# Reading an antibody interface on an L7Ae-like protein

A helical lysine stands at the centre of this site, where the starting antibody meets it with acidic side chains from separate loops. The target is ribosomal protein L7Ae-like protein from Bacillales, and the binder is an antibody Fv. Every structure and binding effect here is computed rather than measured.

Target: MSYEKVKQAKHLSIGLKQTLKAIEQNLAQEIIIAKDADKRLTSKVIQFGAEKNLIVTYVDSMKQLGKASGIEVGAAAVAILKD

Starting design: VH: QVQLQESGPGLVKPSETLSLTCTVSGGSISGSDGDWGWIRQPPGKGLEWIGSIIIARLTFYNPSLKSRVTISVDTSKNQFSLKMNSMTAADTAVYYCARFKEPDGAGSNNLLDTAVEYWGQGTLVTVSS VL: QSALTQPPSVSGAPGQRVAISCTGSSATIGDGNGVHWYQQLPRTAPKLLIYGNSKRASGVPDRFSGSQSGTSASLVITGLQPEDEADYFCQSVDTSLNRIVFGTGTKVTVL

Modelled complex:
């Protein structure tokens, strides 16, 4: 379900640091978090998203999220960007 | 070229607070493409990471030091700073400020998976009565 | 208490090959974190040599090479030169403690 949303998004920021940057720059409309990622790190993305009142959506697998994002490695977080 | 310059006292008394500043030239701290931090080296010994500040906002500290350390940024002066409380003789070291950079960023699952791209020249801090 | 162990010293004659090991664990090198290497000449700041296991920093001669396998990494210097006499440190991340860690350091002596 949420993997298809990622596959069809026009603009993404992929990875923990790139997602944090997108949130801080007010470029993100939705944040996707992998449940199997290190929660010490993903909690910071969730915190940044909450400060901006962004939608936070969870998926089950870093590997699947990376694949859906078009990369060959797992992704702990992805931002779907505003138009 | 990015250049880093440490400044601060070379001598600190036991139990007092160390305060060091790193001035960055040839680049901007407020940019999002680098992380900044501090590393120390006791004389004749190895390197110890003290802490980093990521995207000018998130701080990470070495767990062995975390209760004593604060790293902060002054973007208007293009500087970042280290404060370390409760200094002892064991804290005598050369202190380096540093710029860290991800070798490859996309898909990274650890914010600390970075290399030290640039080092300051280092400043010796001696803790002595 | 370093999570990354290096031999204290290695030596070679000019022109020879030396290798420096960096032994970590499943929580450091074995958890897929990059390994980086630094050269520290006497009384100077360290300088980046190798990053991301095997990529040379700008200006570093191709006689320096790095590799990683399992929980260990290696820095190899071929064609050893007198100016290579220095201390060498590996660096990675310890994900169990969420900290950057440096190796114990290796002194390279050119005979």
């Amino acid at each position: 379900m949420s993997y298809e949303k990622v596959k069809q998004a026009k603009h993404l920021s992929i990875g923990l640091k790139q997602t944090l940057k997108a949130i801080e720059q007010n470029l993100a409309q939705e944040i996707i978090i992998a449940k199997d990622a290190d929660k010490r790190l993903t909690s910071k993305v969730i915190q940044f998203g909450a400060e901006k009142n962004l939608i936070v959506t969870y998926v089950d697998s870093m590997k699947q999220l990376g694949k859906a994002s078009g990369i060959e490695v797992g992704a702990a977080a992805v931002a779907i960007l505003k138009d | 070229q990015v250049q880093l310059q440490e400044s601060g006292p070379g001598l600190v008394k036991p139990s007092e607070t160390l305060s060091l500043t790193c001035t960055v030239s040839g680049g901007s701290i407020s940019g999002s493409d680098g992380d900044w931090g501090w590393i120390r080296q006791p004389p004749g010994k190895g390197l110890e990471w003290i802490g980093s500040i990521i995207i000018a906002r998130l701080t990470f500290y070495n767990p062995s030091l975390k209760s004593r350390v604060t790293i902060s940024v002054d973007t208007s002066k293009n500087q970042f700073s280290l404060k370390m409380n409760s200094m002892t003789a064991a804290d005598t070291a050369v202190y380096y400020c540093a710029r860290f950079k991800e070798p490859d960023g996309a898909g990274s699952n650890n914010l600390l998976d970075t290399a030290v791209e640039y080092w300051g020249q280092g400043t010796l801090v001696t803790v002595s009565s | 208490q370093s999570a990354l162990t290096q031999p204290p010293s290695v030596s070679g004659a000019p022109g020879q090959r030396v290798a420096i090991s960096c032994t970590g664990s499943s929580a450091t090198i074995g958890d897929g974190n990059g390994v980086h290497w630094y050269q520290q000449l006497p009384r100077t700041a360290p300088k980046l040599l190798i990053y991301g296991n095997s990529k040379r920093a700008s200006g570093v001669p191709d006689r320096f090479s790095g590799s990683q396998s399992g929980t260990s990494a290696s820095l190899v210097i071929t064609g050893l030169q007198p100016e290579d006499e220095a201390d060498y440190f590996c660096q990675s991340v310890d994900t169990s403690l969420n900290r950057i860690v440096f190796g114990t350091g290796t002194k390279v002596t050119v005979l």

H: and L: mark the binder's heavy and light chains, and residues without a prefix belong to the target. Numbering is sequential along each chain. The lysine is Lys17, and its partners are H:Asp35 and H:Glu102. Each variant is compared with the working design, the best so far, which changes only when a variant outranks it.

## Variant 1

What happens with H:Asn109→Leu, L:Leu97→Asp and L:Asn98→Arg? The variant ranks far worse, and no reliable complex emerges.

H:Asn109, in CDR-H3, lies against Met62 and Ala76 and hydrogen-bonds to the backbone of Gly74 and Ala76. Leucine cannot make those bonds. The CDR-L3 swaps also put charges where the old residues graze Arg40, so the cause may be shared.

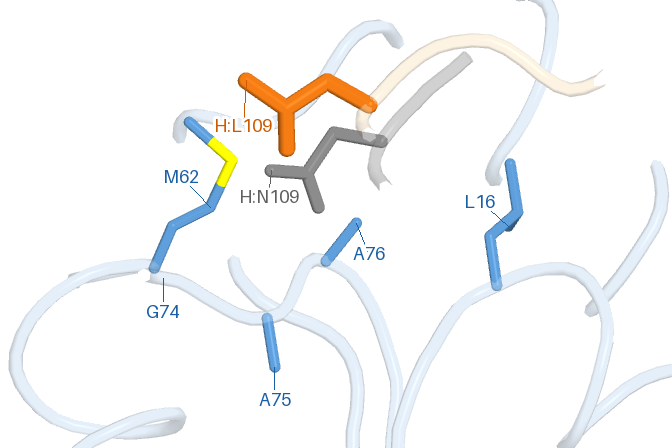
H:Asn109→Leu near Leu16, Met62, Gly74, Ala75 and Ala76, with the old side chain gray, the new one orange and target residues blue. Each close-up shows one of several predicted models, with close polar atoms joined by dashes; the description keeps to bonds found in a majority of the models.

## Variant 2

How do H:Asp35→Tyr and H:Ser108→Tyr fare? They are predicted to be very harmful, leaving the pose uncertain.

Tyrosine cannot replace the salt bridge from H:Asp35, in CDR-H1, to Lys17. H:Ser108 only brushes Gly15 and Leu16, and a large ring might disturb its loop. Either change could be responsible.

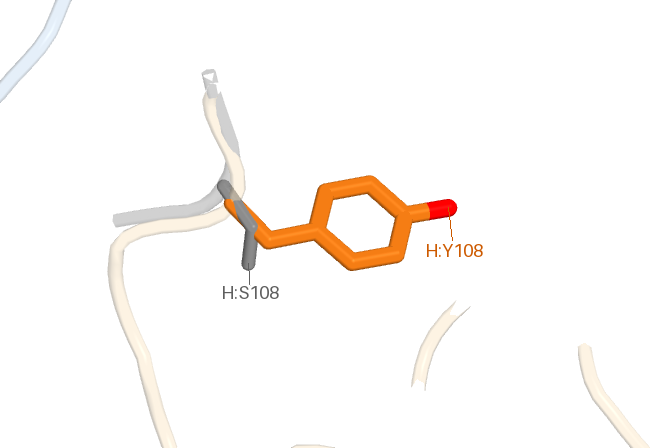
H:Ser108→Tyr, with no target residue close enough to be drawn.

## Variant 3

Where do H:Ile55→Thr, H:Phe60→Ser and H:Glu102→Phe leave us? Far below the working design, without a dependable model of the complex.

In CDR-H2, H:Ile55 rests on Phe48 and H:Phe60 on Lys44. Smaller, polar replacements would offer less hydrophobic surface, while phenylalanine at H:102 removes a charge facing Lys17. These effects cannot be separated.

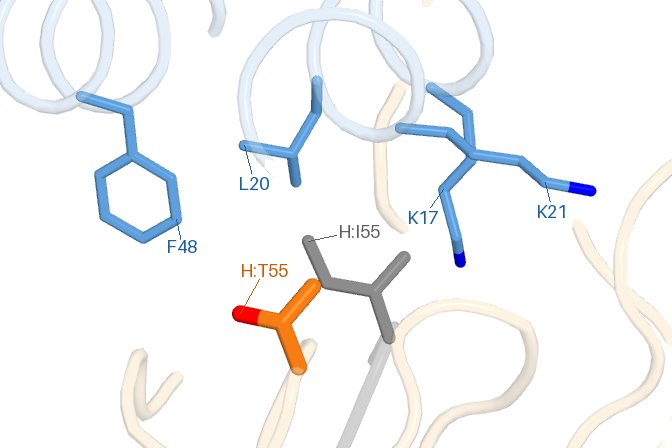
H:Ile55→Thr with Lys17, Leu20, Lys21 and Phe48.

## Variant 4

What about H:Leu58→Met, H:Gly107→Leu and H:Asn110→Leu? This combination ranks lower.

Methionine keeps the Lys44 contact and adds Leu20 and Phe48. Leucine at H:107 settles onto Ile14, Ile71 and Val73, where glycine made only glancing contact. H:110, however, loosens its hold on Leu41. The contacts do not clearly explain the decline, and more packing need not mean a higher rank.

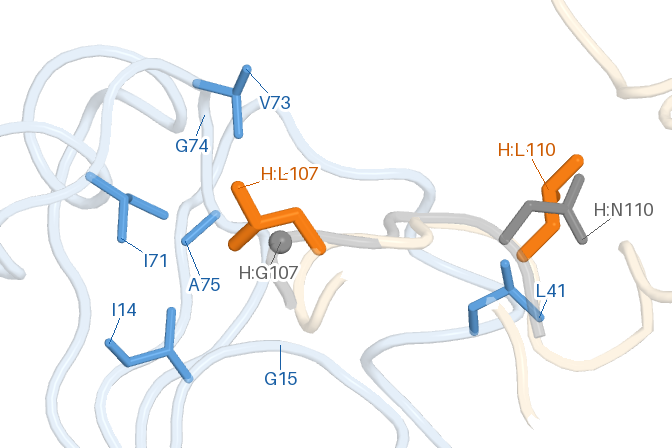
H:Gly107→Leu and H:Asn110→Leu with Ile14, Leu41, Ile71 and Val73 among the surrounding residues.

## Variant 5

Suppose we make H:Arg57→Met, H:Glu102→Tyr and H:Leu111→Trp: what follows? They are predicted to impair binding severely, and the placement of the antibody becomes unreliable.

H:Arg57 forms salt bridges with Glu24 and Glu51 while leaning on Phe48. Methionine could keep the packing but not the charge pairing. Tyrosine removes an acid beside Lys17, and tryptophan may be too bulky where H:Leu111 nestles against Leu16, Lys17 and Leu20.

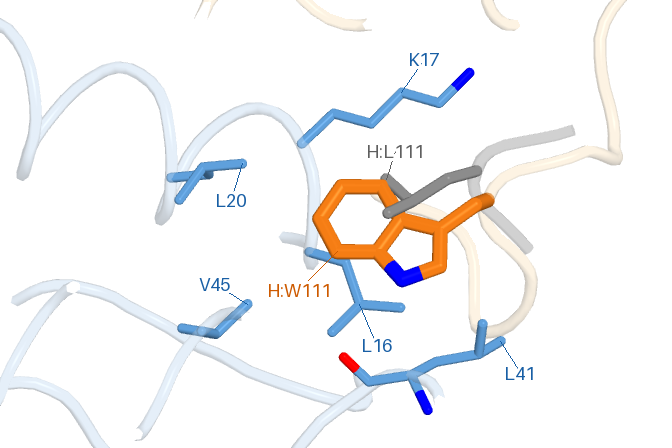
H:Leu111→Trp with Leu16, Lys17, Leu20, Leu41 and Val45.

## Variant 6

What do H:Asn110→Glu and L:Ser96→Trp do? Together they are predicted to be harmless but bring no gain, so neither is kept.

Glutamate gives up Leu41 and merely skims Leu16. L:96 retains its hydrogen bond to Arg40. That bond uses the binder's backbone, which may explain why it survives such a different side chain.

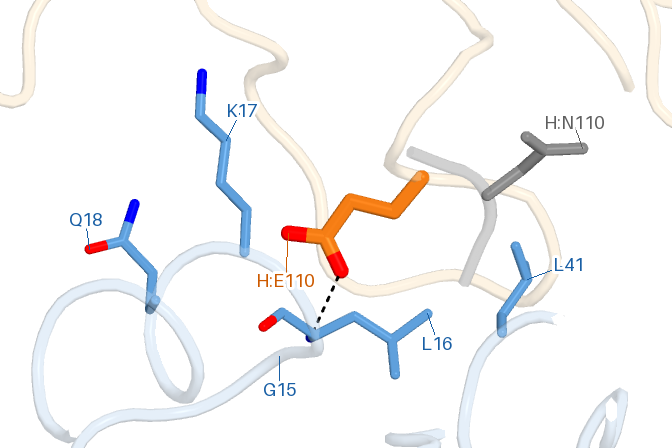
H:Asn110→Glu with Gly15, Leu16, Lys17, Gln18 and Leu41.

## Variant 7

How does H:Leu58→Ala with H:Asn109→Trp compare? It scores far below the working design and yields no trustworthy pose.

Alanine would offer little to the hydrocarbon stem of Lys44. Tryptophan replaces a compact amide with a large ring, which probably cannot reproduce the bonds to the Gly74 and Ala76 backbone.

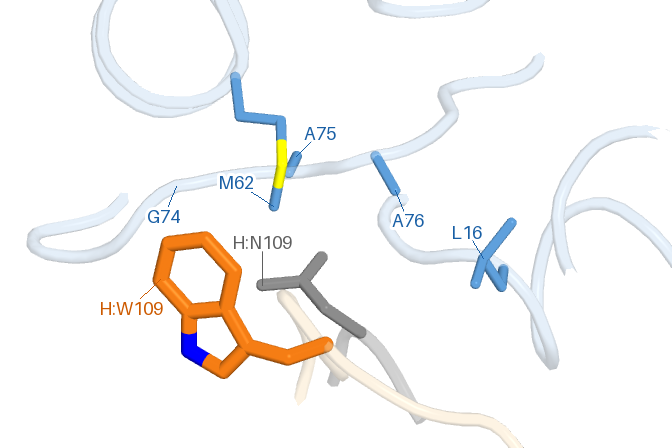
H:Asn109→Trp with Leu16, Met62, Gly74, Ala75 and Ala76.

## Variant 8

And H:Asn109→Thr with H:Leu111→Ala? The pair ranks much worse, with the complex unresolved.

Threonine is polar, but lacks asparagine's reach and amide geometry. Alanine would leave space against Leu16 and Leu20. Every replacement of H:Asn109 so far accompanies a steep fall, although always alongside other swaps.

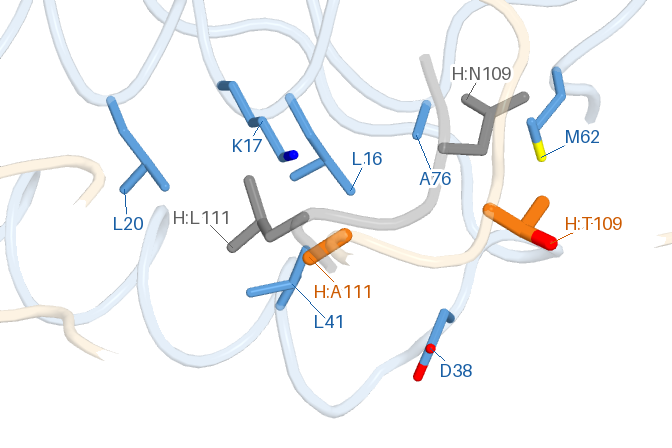
H:Asn109→Thr and H:Leu111→Ala with Leu16, Leu20, Met62 and Ala76 among the nearby residues.

## Variant 9

What comes of H:Glu102→Arg and H:Leu111→Ile? A large drop in rank, and no credible binding arrangement.

Arginine turns attraction to Lys17 into likely repulsion. Isoleucine matches leucine in size but branches nearer the backbone, so it may fit differently. The charge reversal prevents us from judging that subtler swap.

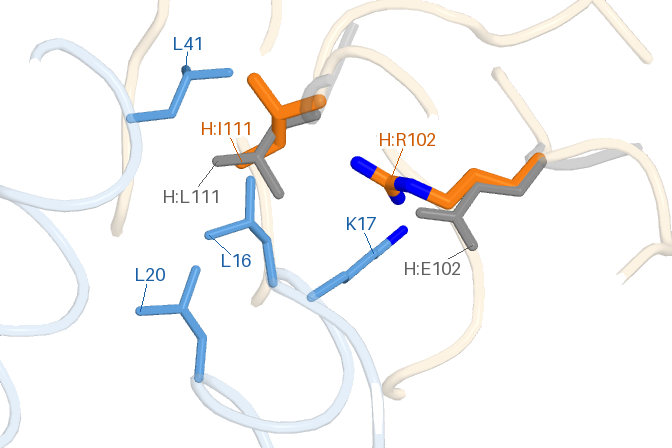
H:Leu111→Ile and H:Glu102→Arg laid onto the earlier design's pose, with Leu16, Lys17, Leu20 and Leu41.

## Variant 10

How do H:Ser32→Leu and L:Asn98→Leu perform? They are predicted to improve binding, and both enter the working design.

H:32 stays against Lys21 and reaches Gln25, though its backbone hydrogen bond to Lys21 is absent from this model. L:98 goes from grazing Arg40 and Leu41 to resting firmly on them, and H:Leu111 also gains Leu41. Long charged side chains have greasy stems, and covering these plausibly contributes.

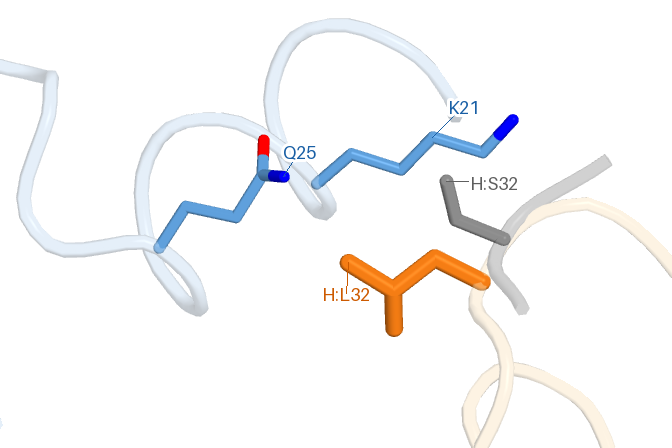
H:Ser32→Leu with Lys21 and Gln25.

## Variant 11

What is the effect of H:Ile54→Val and H:Ile55→Val? The variant ranks higher and becomes the working design.

Each CDR-H2 swap removes one carbon. H:54 keeps its contact with Lys17. H:55, whose contacts had become marginal in the preceding design, now sits against Lys17 and Phe48. Smaller side chains may let the loop seat more closely.

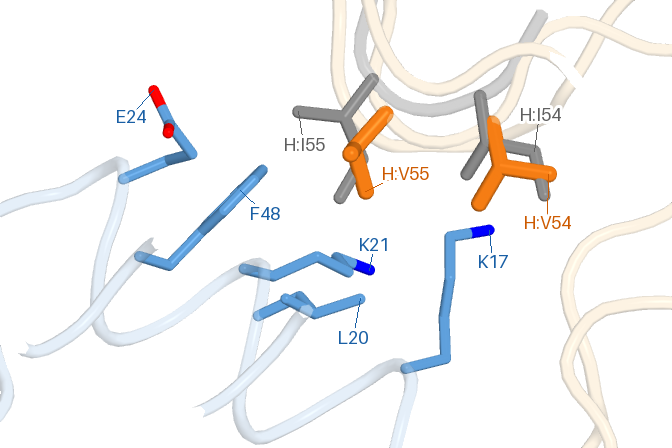
H:Ile55→Val and H:Ile54→Val with Lys17, Leu20, Lys21, Glu24 and Phe48.

## Variant 12

What if H:Ile29→Val accompanies H:Val54→Ile? The result scores below the working design, so H:Val54 stays.

H:29 has no lasting target contact in either form, and H:54 still meets Lys17. Yet neighbouring H:Val55 loses Lys17 and Phe48, while H:Phe60 gains Lys44. This suggests that bulk at H:54 shifts the loop, though the CDR-H1 swap could also act indirectly.

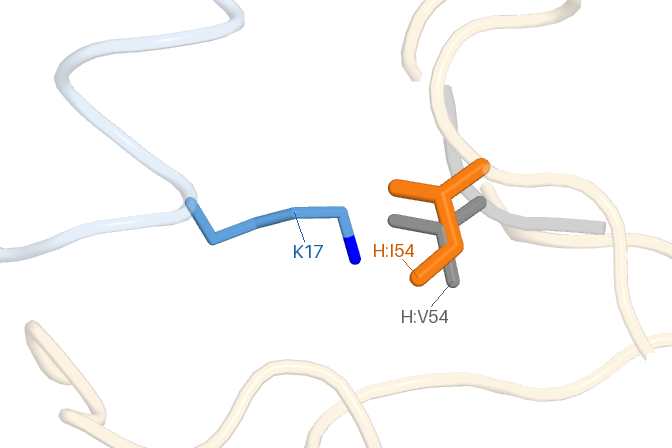
H:Val54→Ile with Lys17.

## Variant 13

How does the site respond to H:Leu32→Asp and H:Leu58→Glu? The pair is predicted to be strongly harmful.

Both acids sit by lysines, but neither forms a salt bridge. H:32 keeps a backbone hydrogen bond to Lys21, present in the working design's model here, and loses its packing there. H:58 retains Lys44 but trades Phe48 for Leu20. Among other shifts, H:Glu102 loses its salt bridges to Lys17 and Lys21. Placing charges against hydrophobic surface probably costs more than it returns.

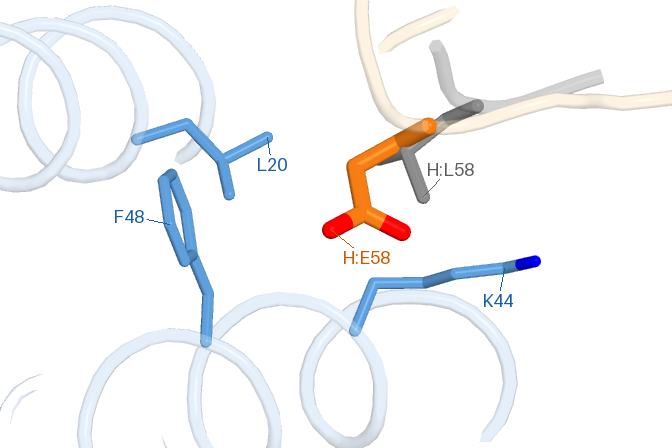
H:Leu58→Glu with Leu20, Lys44 and Phe48.

## Variant 14

Where do H:Arg57→Gln and H:Phe60→Arg rank? Far lower, and the model no longer places the antibody with confidence.

Glutamine can hydrogen-bond but cannot balance the charges of Glu24 and Glu51. At H:60, arginine replaces a ring now lying on Leu41 and brings positive charge toward a helix bearing Arg40 and Lys44. Both swaps may matter.

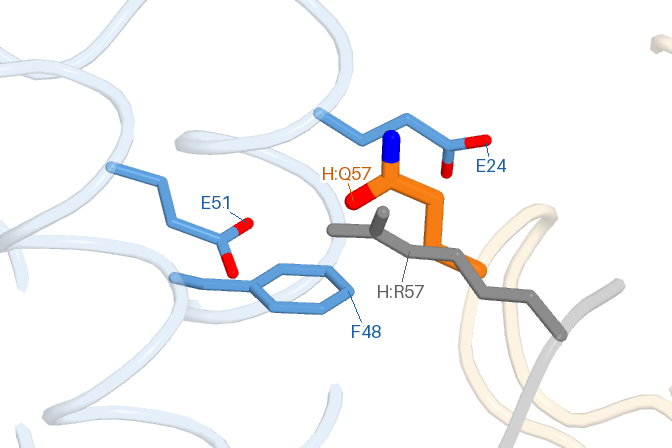
H:Arg57→Gln with Glu24, Phe48 and Glu51.

## Variant 15

What do H:Gly31→Asn, H:Ala56→Asn and H:Gly107→Tyr bring? They are predicted to be helpful, and all are carried forward.

Neither asparagine steadily touches the target. Tyrosine covers Ile14 on a strand and Ile71 and Val73 in a loop, where glycine just brushed Val73. That is an appealing explanation, but leucine reached the same patch in lower-ranking variant 4, and neither swap is tested alone.

Elsewhere, H:Val55 gains Leu20 and Lys21, and the H:Asp33 backbone bonds to Lys17. H:Leu32 loses its backbone bond and H:Glu102 its salt bridges, so those particular links appear dispensable here.

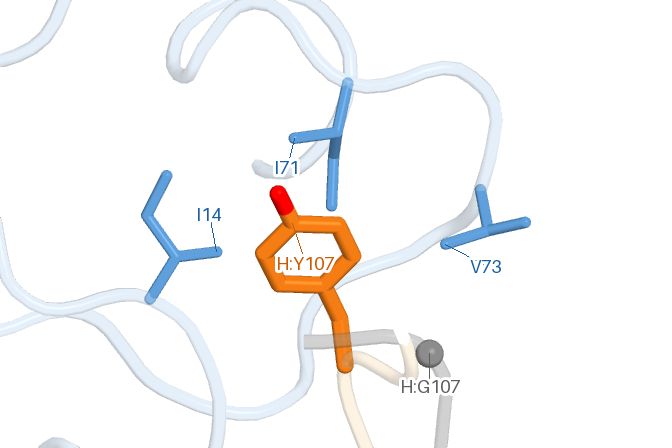
H:Gly107→Tyr with Ile14, Ile71 and Val73.

## What the target wants

Variant 15 is the best design overall. It combines the swaps of variants 10, 11 and 15, ranks far above the start and has a confidently predicted interface.

Final design: VH: QVQLQESGPGLVKPSETLSLTCTVSGGSISNLDGDWGWIRQPPGKGLEWIGSIVVNRLTFYNPSLKSRVTISVDTSKNQFSLKMNSMTAADTAVYYCARFKEPDGAYSNNLLDTAVEYWGQGTLVTVSS VL: QSALTQPPSVSGAPGQRVAISCTGSSATIGDGNGVHWYQQLPRTAPKLLIYGNSKRASGVPDRFSGSQSGTSASLVITGLQPEDEADYFCQSVDTSLLRIVFGTGTKVTVL

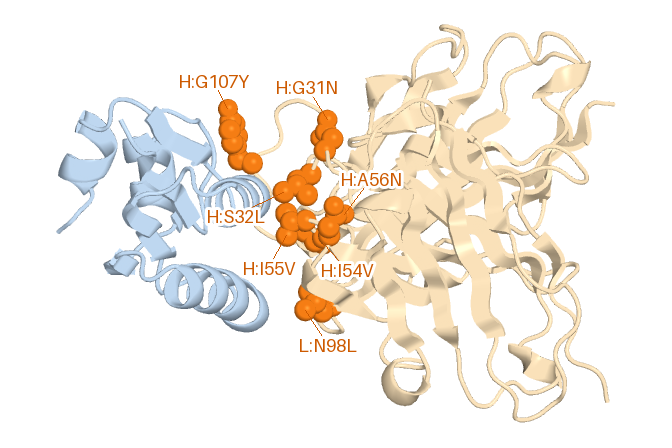
The whole final complex, with the target pale blue, the binder pale orange and side chains that differ from the start as orange spheres.

The predictions favor a core of matched charges and close fit, though the grouped swaps leave individual contributions uncertain. Acids at H:33 and H:35 pair with Lys21 and Lys17 respectively, and arginine at H:57 bridges Glu24 and Glu51. A compact amide at H:109 reads the Gly74 and Ala76 backbone, while leucine at H:111 fits against Leu16, Lys17, Leu20 and Leu41. Glutamate at H:102 remains against Lys17 and is worth retaining even without its salt bridge.

Around that core, they favor hydrophobic cover: leucines at H:32, H:58 and L:98 on lysine and arginine stems, small valines at H:54 and H:55, phenylalanine at H:60 on Leu41, and tyrosine at H:107 over Ile14, Ile71 and Val73. The backbone of L:95 and L:96 holds Arg40.

They argue against neutralizing H:Asp35 or H:Arg57, replacing H:Asn109, reshaping H:Leu111, or adding an acid simply because a lysine is nearby.